# Designing a minibinder against ribosomal protein L13

The target is 50S ribosomal protein L13 from a Candidatus Woesearchaeota archaeon.

Target sequence: MTERIIDAKEALVGRLATVVAKAALLGDTIKIINCEQAVVSGTKQHILQRAVQYYQRGIHTKGPFVSRLPDRYVRRIIRGMLPHKQPKGIAAYRRIMCYMGIPEDLKTKTIENISEAHVSKLRGTGYLTIQEICTSLGGKR

Starting binder: EDFSALQYIAFAALKQFVYEYEDYPEEIEDIEPSEEGIKQLLALLSEDARAEYFEFISEILADQ

The predicted pose of the binder on its target:
Amino acid sequence: MTERIIDAKEALVGRLATVVAKAALLGDTIKIINCEQAVVSGTKQHILQRAVQYYQRGIHTKGPFVSRLPDRYVRRIIRGMLPHKQPKGIAAYRRIMCYMGIPEDLKTKTIENISEAHVSKLRGTGYLTIQEICTSLGGKR
Amino acid sequence: EDFSALQYIAFAALKQFVYEYEDYPEEIEDIEPSEEGIKQLLALLSEDARAEYFEFISEILADQ
């Protein structure tokens, strides 16, 4: 078991989440920093439509209110990568923590970058940062 | 056959690769983690995108 600090800056969130989900299933504790600087690939219209539906569902559903915080948005995407209704998936999800920016106590630790998820791997048409998506969901508050 | 946790991850990653294209059917959200679901998602990707997905997922799953 290992604690790993992973920088989400300029990372494709879906590909990053794949790596993180696997590591957590294998027993690693994962702390993801700079979540607001991660990116979601796709067309702007498609990305925002999915995000808006998520926001609207949170208002009208039995779940808690939808958070406009980038760390919670990223954490939800990771949950979708895991069989989170099974004991293994629940345990793995609990090993994953997401942060905006860099918490002070993590600044002195070794921080990894996941090259497989870097935005330079993108072959699609565009992307938005998690910050941009979350701003669009709730506007400026 | 039941999907292992790693097979579930591979399926979910495939969905993320499909989301990179704007003209896919909205109903992919309803595709279940199954062998048929994998075939449906793979059919939505170009040859180049499928190759990229397999390269990515092979690297992720090869180090068990």

All structures and binding outcomes here are computational predictions, and none has been measured.

## Helices 1 and 4 and their neighboring loops

What does D23G/I60V do to the starting binder?

Prediction: Modelled affinity increases, and this variant becomes the working design. Binder D23, in a loop, has no stable contact, whereas G23 makes a backbone hydrogen bond to target H46, perhaps helped by glycine's flexibility. In helix 4, V60 gives up isoleucine's packing against target V19 but keeps the backbone hydrogen bond to K22. Either mutation could supply the gain.

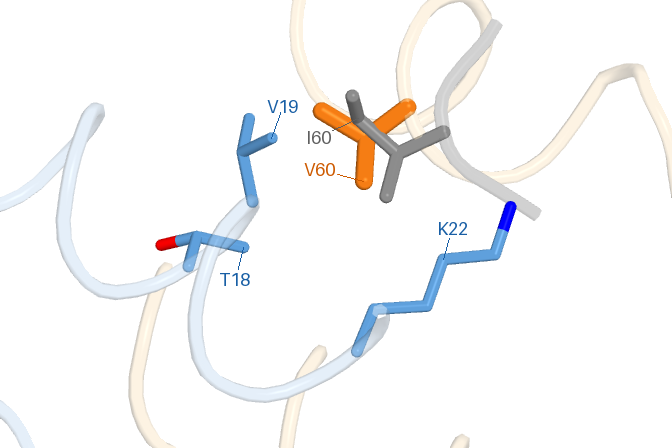
I60V beside target T18, V19 and K22, with the old side chain gray, the new one orange and target residues blue. Each close-up shows one of several predicted models, with close polar atoms joined by dashes; the discussion ignores those that don't recur across predictions.

How does A12L, in helix 1, compare?

Prediction: The effect is negative, so A12 stays. Both side chains rest on target M81. Binder I9 gains target T18, but Y8 loses target P83 and Q16 loses M81, suggesting that branched leucine unsettles its neighbors.

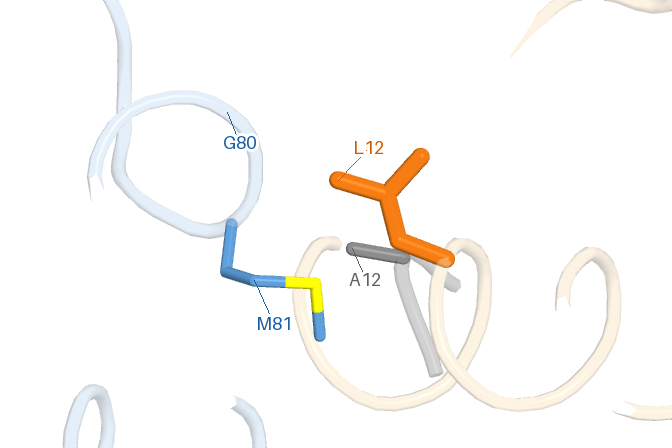
A12L with target G80 and M81.

What happens with A13D/Q16E/L61F?

Prediction: The set is tolerated, with no clear gain, and is not kept. Binder D13 adds a hydrogen bond to its packing on target T18. E16 retains target G14 and M81 and adds a salt bridge to R50. F61 lies against target K22, which leucine only grazes. The extra contacts do not raise predicted affinity, perhaps because charged groups give up water to make them.

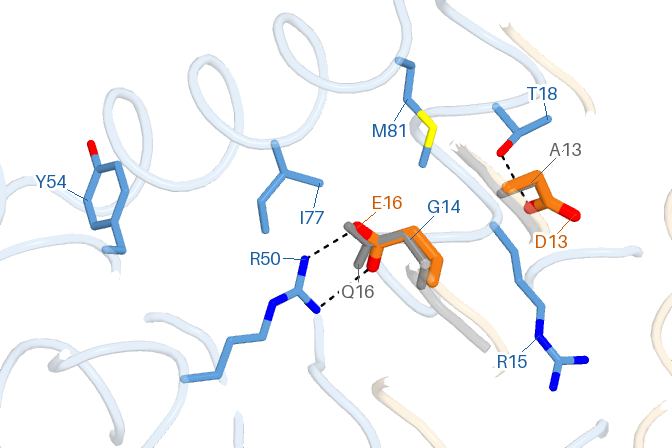
Q16E and A13D with target G14, R15, T18, R50, Y54, I77 and M81.

What is the effect of E20K/D63E?

Prediction: The variant is far less likely to bind and is discarded; the model cannot place it reliably. Binder E20 forms a salt bridge with target R15 and sits against S41, so lysine plausibly turns attraction into repulsion. D63 only brushes target K22 and its replacement keeps the charge, making E20K the likelier cause.

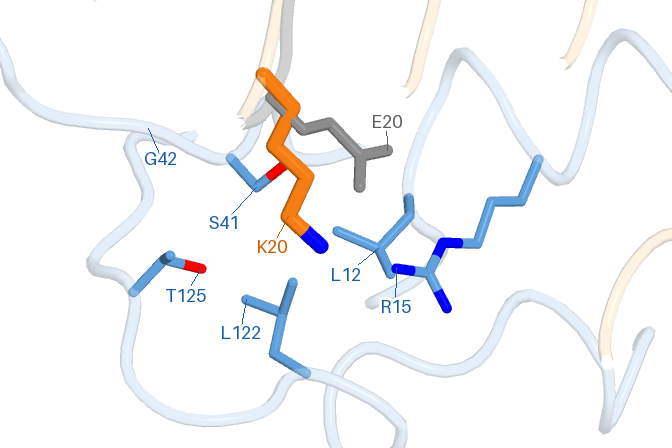
E20K laid onto the earlier design's pose, with target L12, R15, S41, G42, L122 and T125.

How does Y8F/I9M fare?

Prediction: Computed affinity is about unchanged, and the working design stands. Binder F8 covers target M81, L82 and P83 just as tyrosine does, so the hydroxyl looks dispensable. M9 keeps target A21 and K22 while trading L25 for T18.

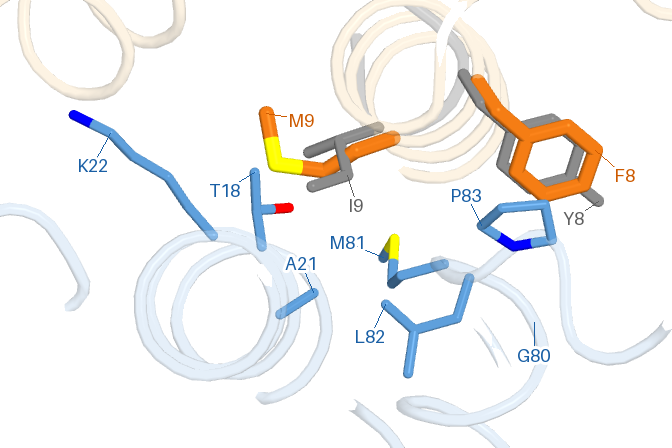
I9M and Y8F with target T18, A21, K22, G80, M81, L82 and P83.

What follows from F56Q/D63M?

Prediction: The pair is severely damaging, leaves no trustworthy binding arrangement, and is dropped. Binder F56 in helix 4 lies across target R15, T18 and E116, and polar glutamine probably cannot replace that broad ring. D63M also removes a negative charge near target K22, so the blame may be shared.

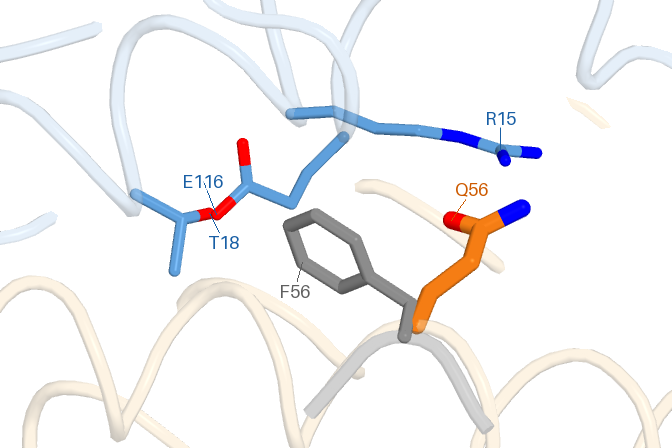
F56Q laid onto the earlier design's pose, with target R15, T18 and E116.

## The surface around target K22 and M81

What does L61F do alone?

Prediction: The variant is expected to bind more tightly, and F61 joins the working design. The ring settles against target K22, whose long hydrocarbon stem suits nonpolar packing and which leucine scarcely reaches. Binder L6 also gains target L25, while I9 and V60 gain T18. By inference, A13D and Q16E together cancel this benefit in the earlier variant.

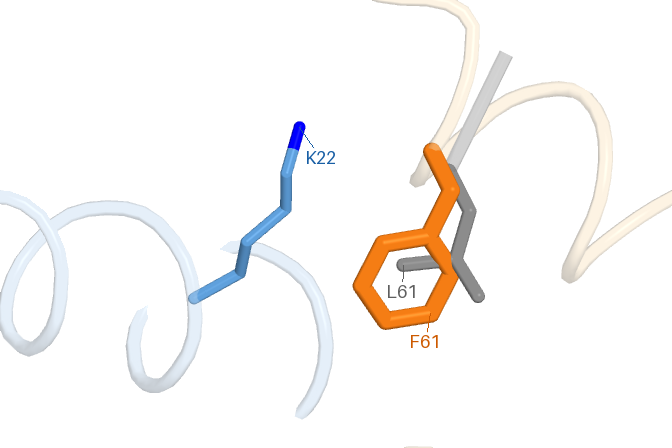
L61F with target K22.

What comes of L6F/A13Y/Y21N?

Prediction: The effect is positive, and all three are carried forward. Binder F6 extends leucine's contact with target L25 to K22 and L26. Y13 spreads over target G14, R15, T18 and M81, where alanine meets only T18. N21 gives up tyrosine's marginal contacts with target R15 and T125. Wider aromatic coverage may outweigh the contacts lost between binder A5, Q16 and F17 and target P83, G14 and R15, respectively, though no mutation is isolated.

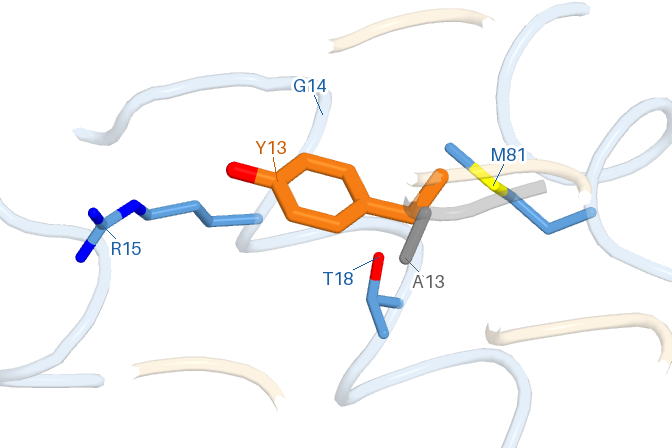
A13Y with target G14, R15, T18 and M81.

How does the model rate Y8V/A12L/F56Y?

Prediction: Binding is far less likely, with no dependable placement, and the variant is set aside. Valine is probably too short to cover target M81, L82 and P83 as binder Y8 does. A12L is already unfavorable alone, and F56Y adds a hydroxyl to the ring lying on target R15, T18, V19 and E116. Any of them could contribute.

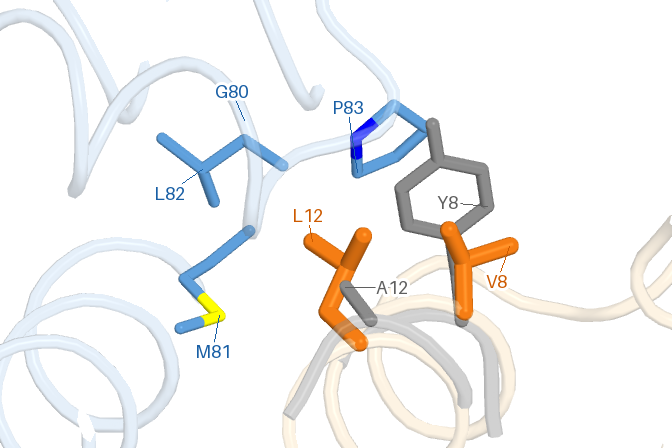
A12L and Y8V laid onto the earlier design's pose, with target G80, M81, L82 and P83.

What does E1Q/A12Q/Q16M do?

Prediction: The combination is advantageous and becomes the working design. Binder Q16 by now only skims target R50 and Y54, whereas flexible, nonpolar M16 packs against M81. Q12 keeps alanine's contact with target M81, so a larger residue can fit here, perhaps when it is unbranched near the backbone and polar at its tip. Position 1 has no stable contact either way.

Binder Y19 also gains packing on target H46 and hydrogen bonds to the H46 and R50 backbone, while V60 loses target T18. The gain belongs to the set as a whole.

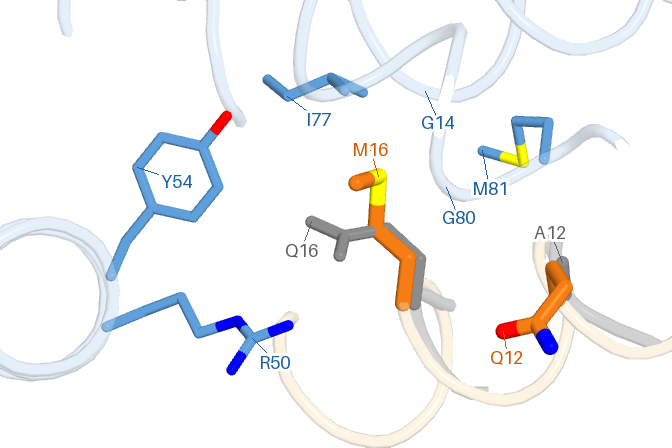
Q16M and A12Q with target G14, R50, Y54, I77, G80 and M81.

## The center and rim of the interface

What is the result of E22L/Y24W?

Prediction: The pair is tolerated but brings no clear benefit and is not adopted. Binder position 22 only grazes target H46 with either side chain, and neither ring at loop position 24 holds a contact. Binder Y19 loses its packing on H46 without evident cost.

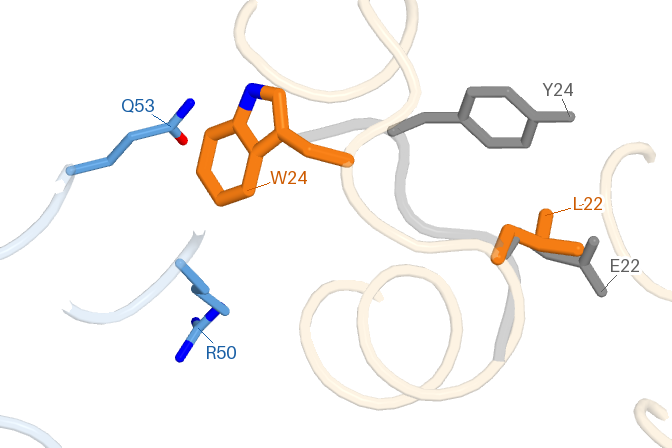
Y24W and E22L with target R50 and Q53.

How does F56Y/Q64W compare?

Prediction: Modelled affinity decreases sharply, so the working design is retained. Binder Y56 keeps target R15, T18 and E116 and adds hydrogen bonds to T18 and the R15 backbone, but loses V19. Binder M16 loses target M81, while Y13 picks up T18. W64 rests on target K22 as glutamine does. The new bonds may not repay burying a hydroxyl and disturbing the packing, although a cost from W64 cannot be excluded.

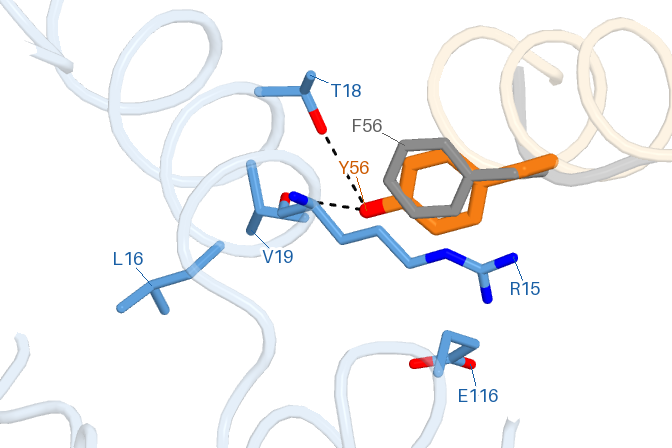
F56Y with target R15, L16, T18, V19 and E116.

What happens with F6Q?

Prediction: The variant is expected to bind more weakly, and F6 stays. Phenylalanine covers target K22, L25 and L26, while glutamine holds no stable contact. Binder A5 also loses target L25, and Y19 loses H46. This single mutation suggests that the target's leucine patch needs a nonpolar partner.

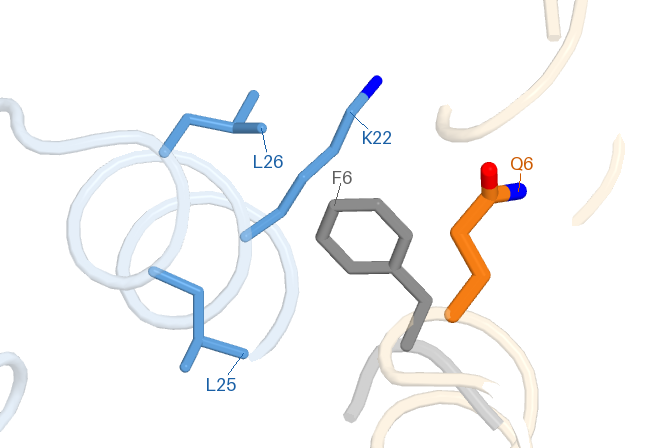
F6Q with target K22, L25 and L26.

What is the effect of F6G/E20F?

Prediction: It is strongly negative, the model finds no convincing complex, and neither mutation is kept. Glycine removes the ring covering target K22, L25 and L26 and may loosen helix 1. Binder E20 now hydrogen-bonds to target S41, which a phenylalanine side chain cannot do. Both losses plausibly matter.

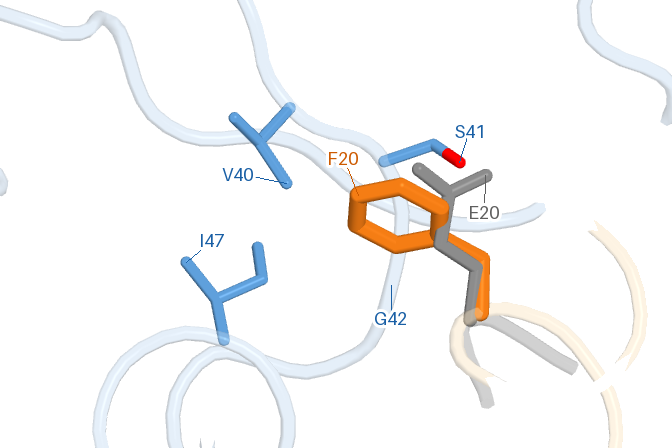
E20F laid onto the earlier design's pose, with target V40, S41, G42 and I47.

## Around the turn from helix 1 to helix 2

What does E22L do by itself?

Prediction: It is tolerated, with about the same computed affinity, and is not carried forward. Leucine, like glutamate, only brushes target H46. Binder Y19 loses its packing on H46 and its hydrogen bonds to the target backbone at H46 and R50, which suggests that these contacts are not decisive.

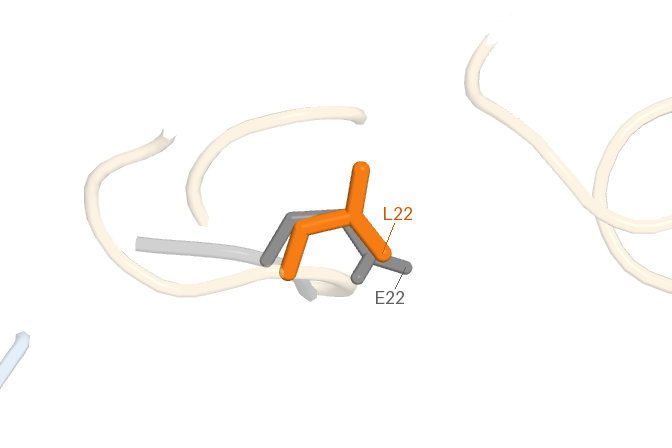
E22L, with no target residue close enough to be drawn.

How does I28V, in helix 2, fare?

Prediction: The effect is neutral, and I28 remains. Neither side chain has a lasting contact with the target, so trimming a methyl group probably leaves the interface alone.

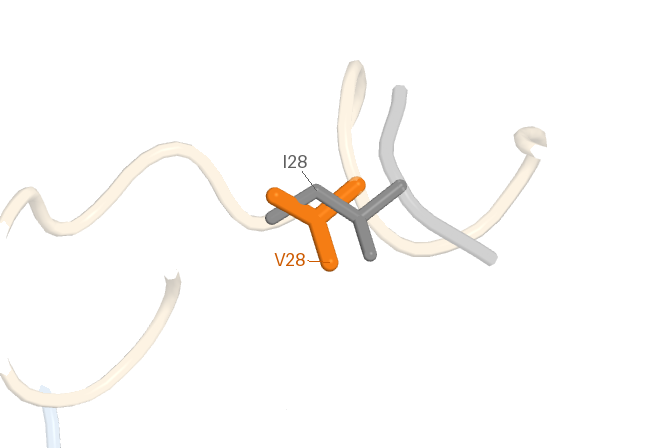
I28V, with no target residue close enough to be drawn.

What comes of E22L/Y24W/E55D?

Prediction: Modelled affinity is essentially unchanged, and the working design stands. Binder W24 now packs against target H46 and R50, which Y24 does not, while L22 drifts out of contact. In helix 4, shorter D55 loses glutamate's salt bridge to target R123. These changes may offset each other, or each may matter little.

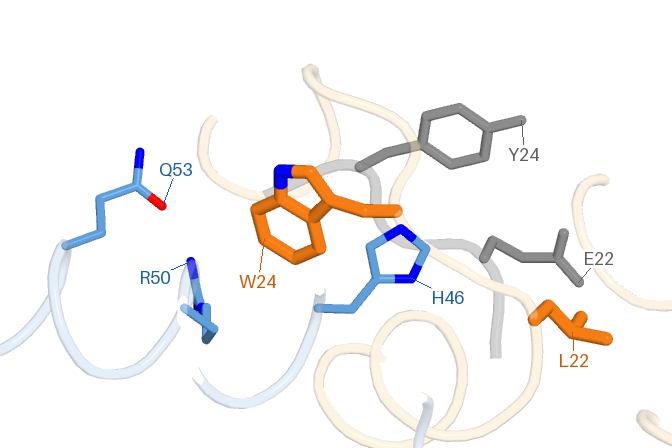
Y24W and E22L with target H46, R50 and Q53.

What does Q12L/E20K/E26Y do?

Prediction: The variant is much less likely to bind, has no reliable placement, and is dropped. Leucine returns to binder position 12, against target M81, where it is unfavorable in place of alanine. K20 replaces the glutamate bonded to target S41 and reverses its charge. Binder E26 has no stable contact, making E26Y the least obvious cause, though the effects are not separated.

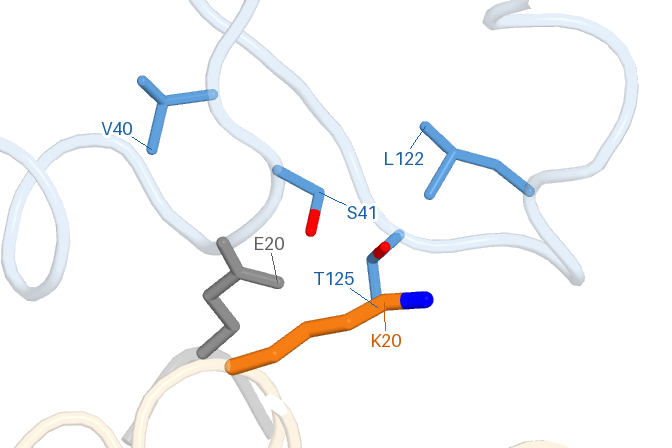
E20K laid onto the earlier design's pose, with target V40, S41, L122 and T125.

## What this target wants

The best design carries E1Q/L6F/A12Q/A13Y/Q16M/Y21N/D23G/I60V/L61F. It is predicted to bind far more tightly than the starting binder, with a confidently modelled interface.

Final binder: QDFSAFQYIAFQYLKMFVYENEGYPEEIEDIEPSEEGIKQLLALLSEDARAEYFEFISEVFADQ

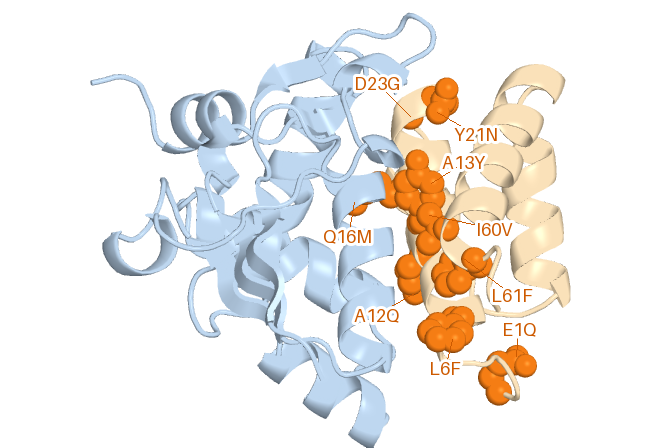
The final complex, with the target pale blue, the binder pale orange and side chains that differ from the start as orange spheres.

The predictions favor broad, largely aromatic packing from binder helices 1 and 4. Phenylalanine suits position 6, over target K22, L25 and L26, and position 61, against K22; single mutations support both. F56 covers target R15, T18, V19 and E116, and every variant replacing it does far worse, though always with other mutations. Around target M81, the model accepts either aromatic tried at binder position 8 and favors Y13, Q12 and M16 as parts of larger sets. Binder position 9 takes isoleucine or methionine against target A21 and K22.

Acidic residues complement this packing. Binder E20 hydrogen-bonds to target S41 and looks worth keeping, although it too is never changed alone. Binder E29, E52, E55 and D63 form salt bridges with target R50, R15, R123 and K22, respectively. Binder positions 22, 24 and 28 tolerate the conservative or nonpolar substitutions tried, without benefit.

The predictions argue against glutamine at binder position 6 and leucine at 12 and, less directly, against glycine at 6, valine at 8, lysine or phenylalanine at 20, and glutamine or tyrosine at 56. They do not favor trading close nonpolar packing for extra hydrogen bonds.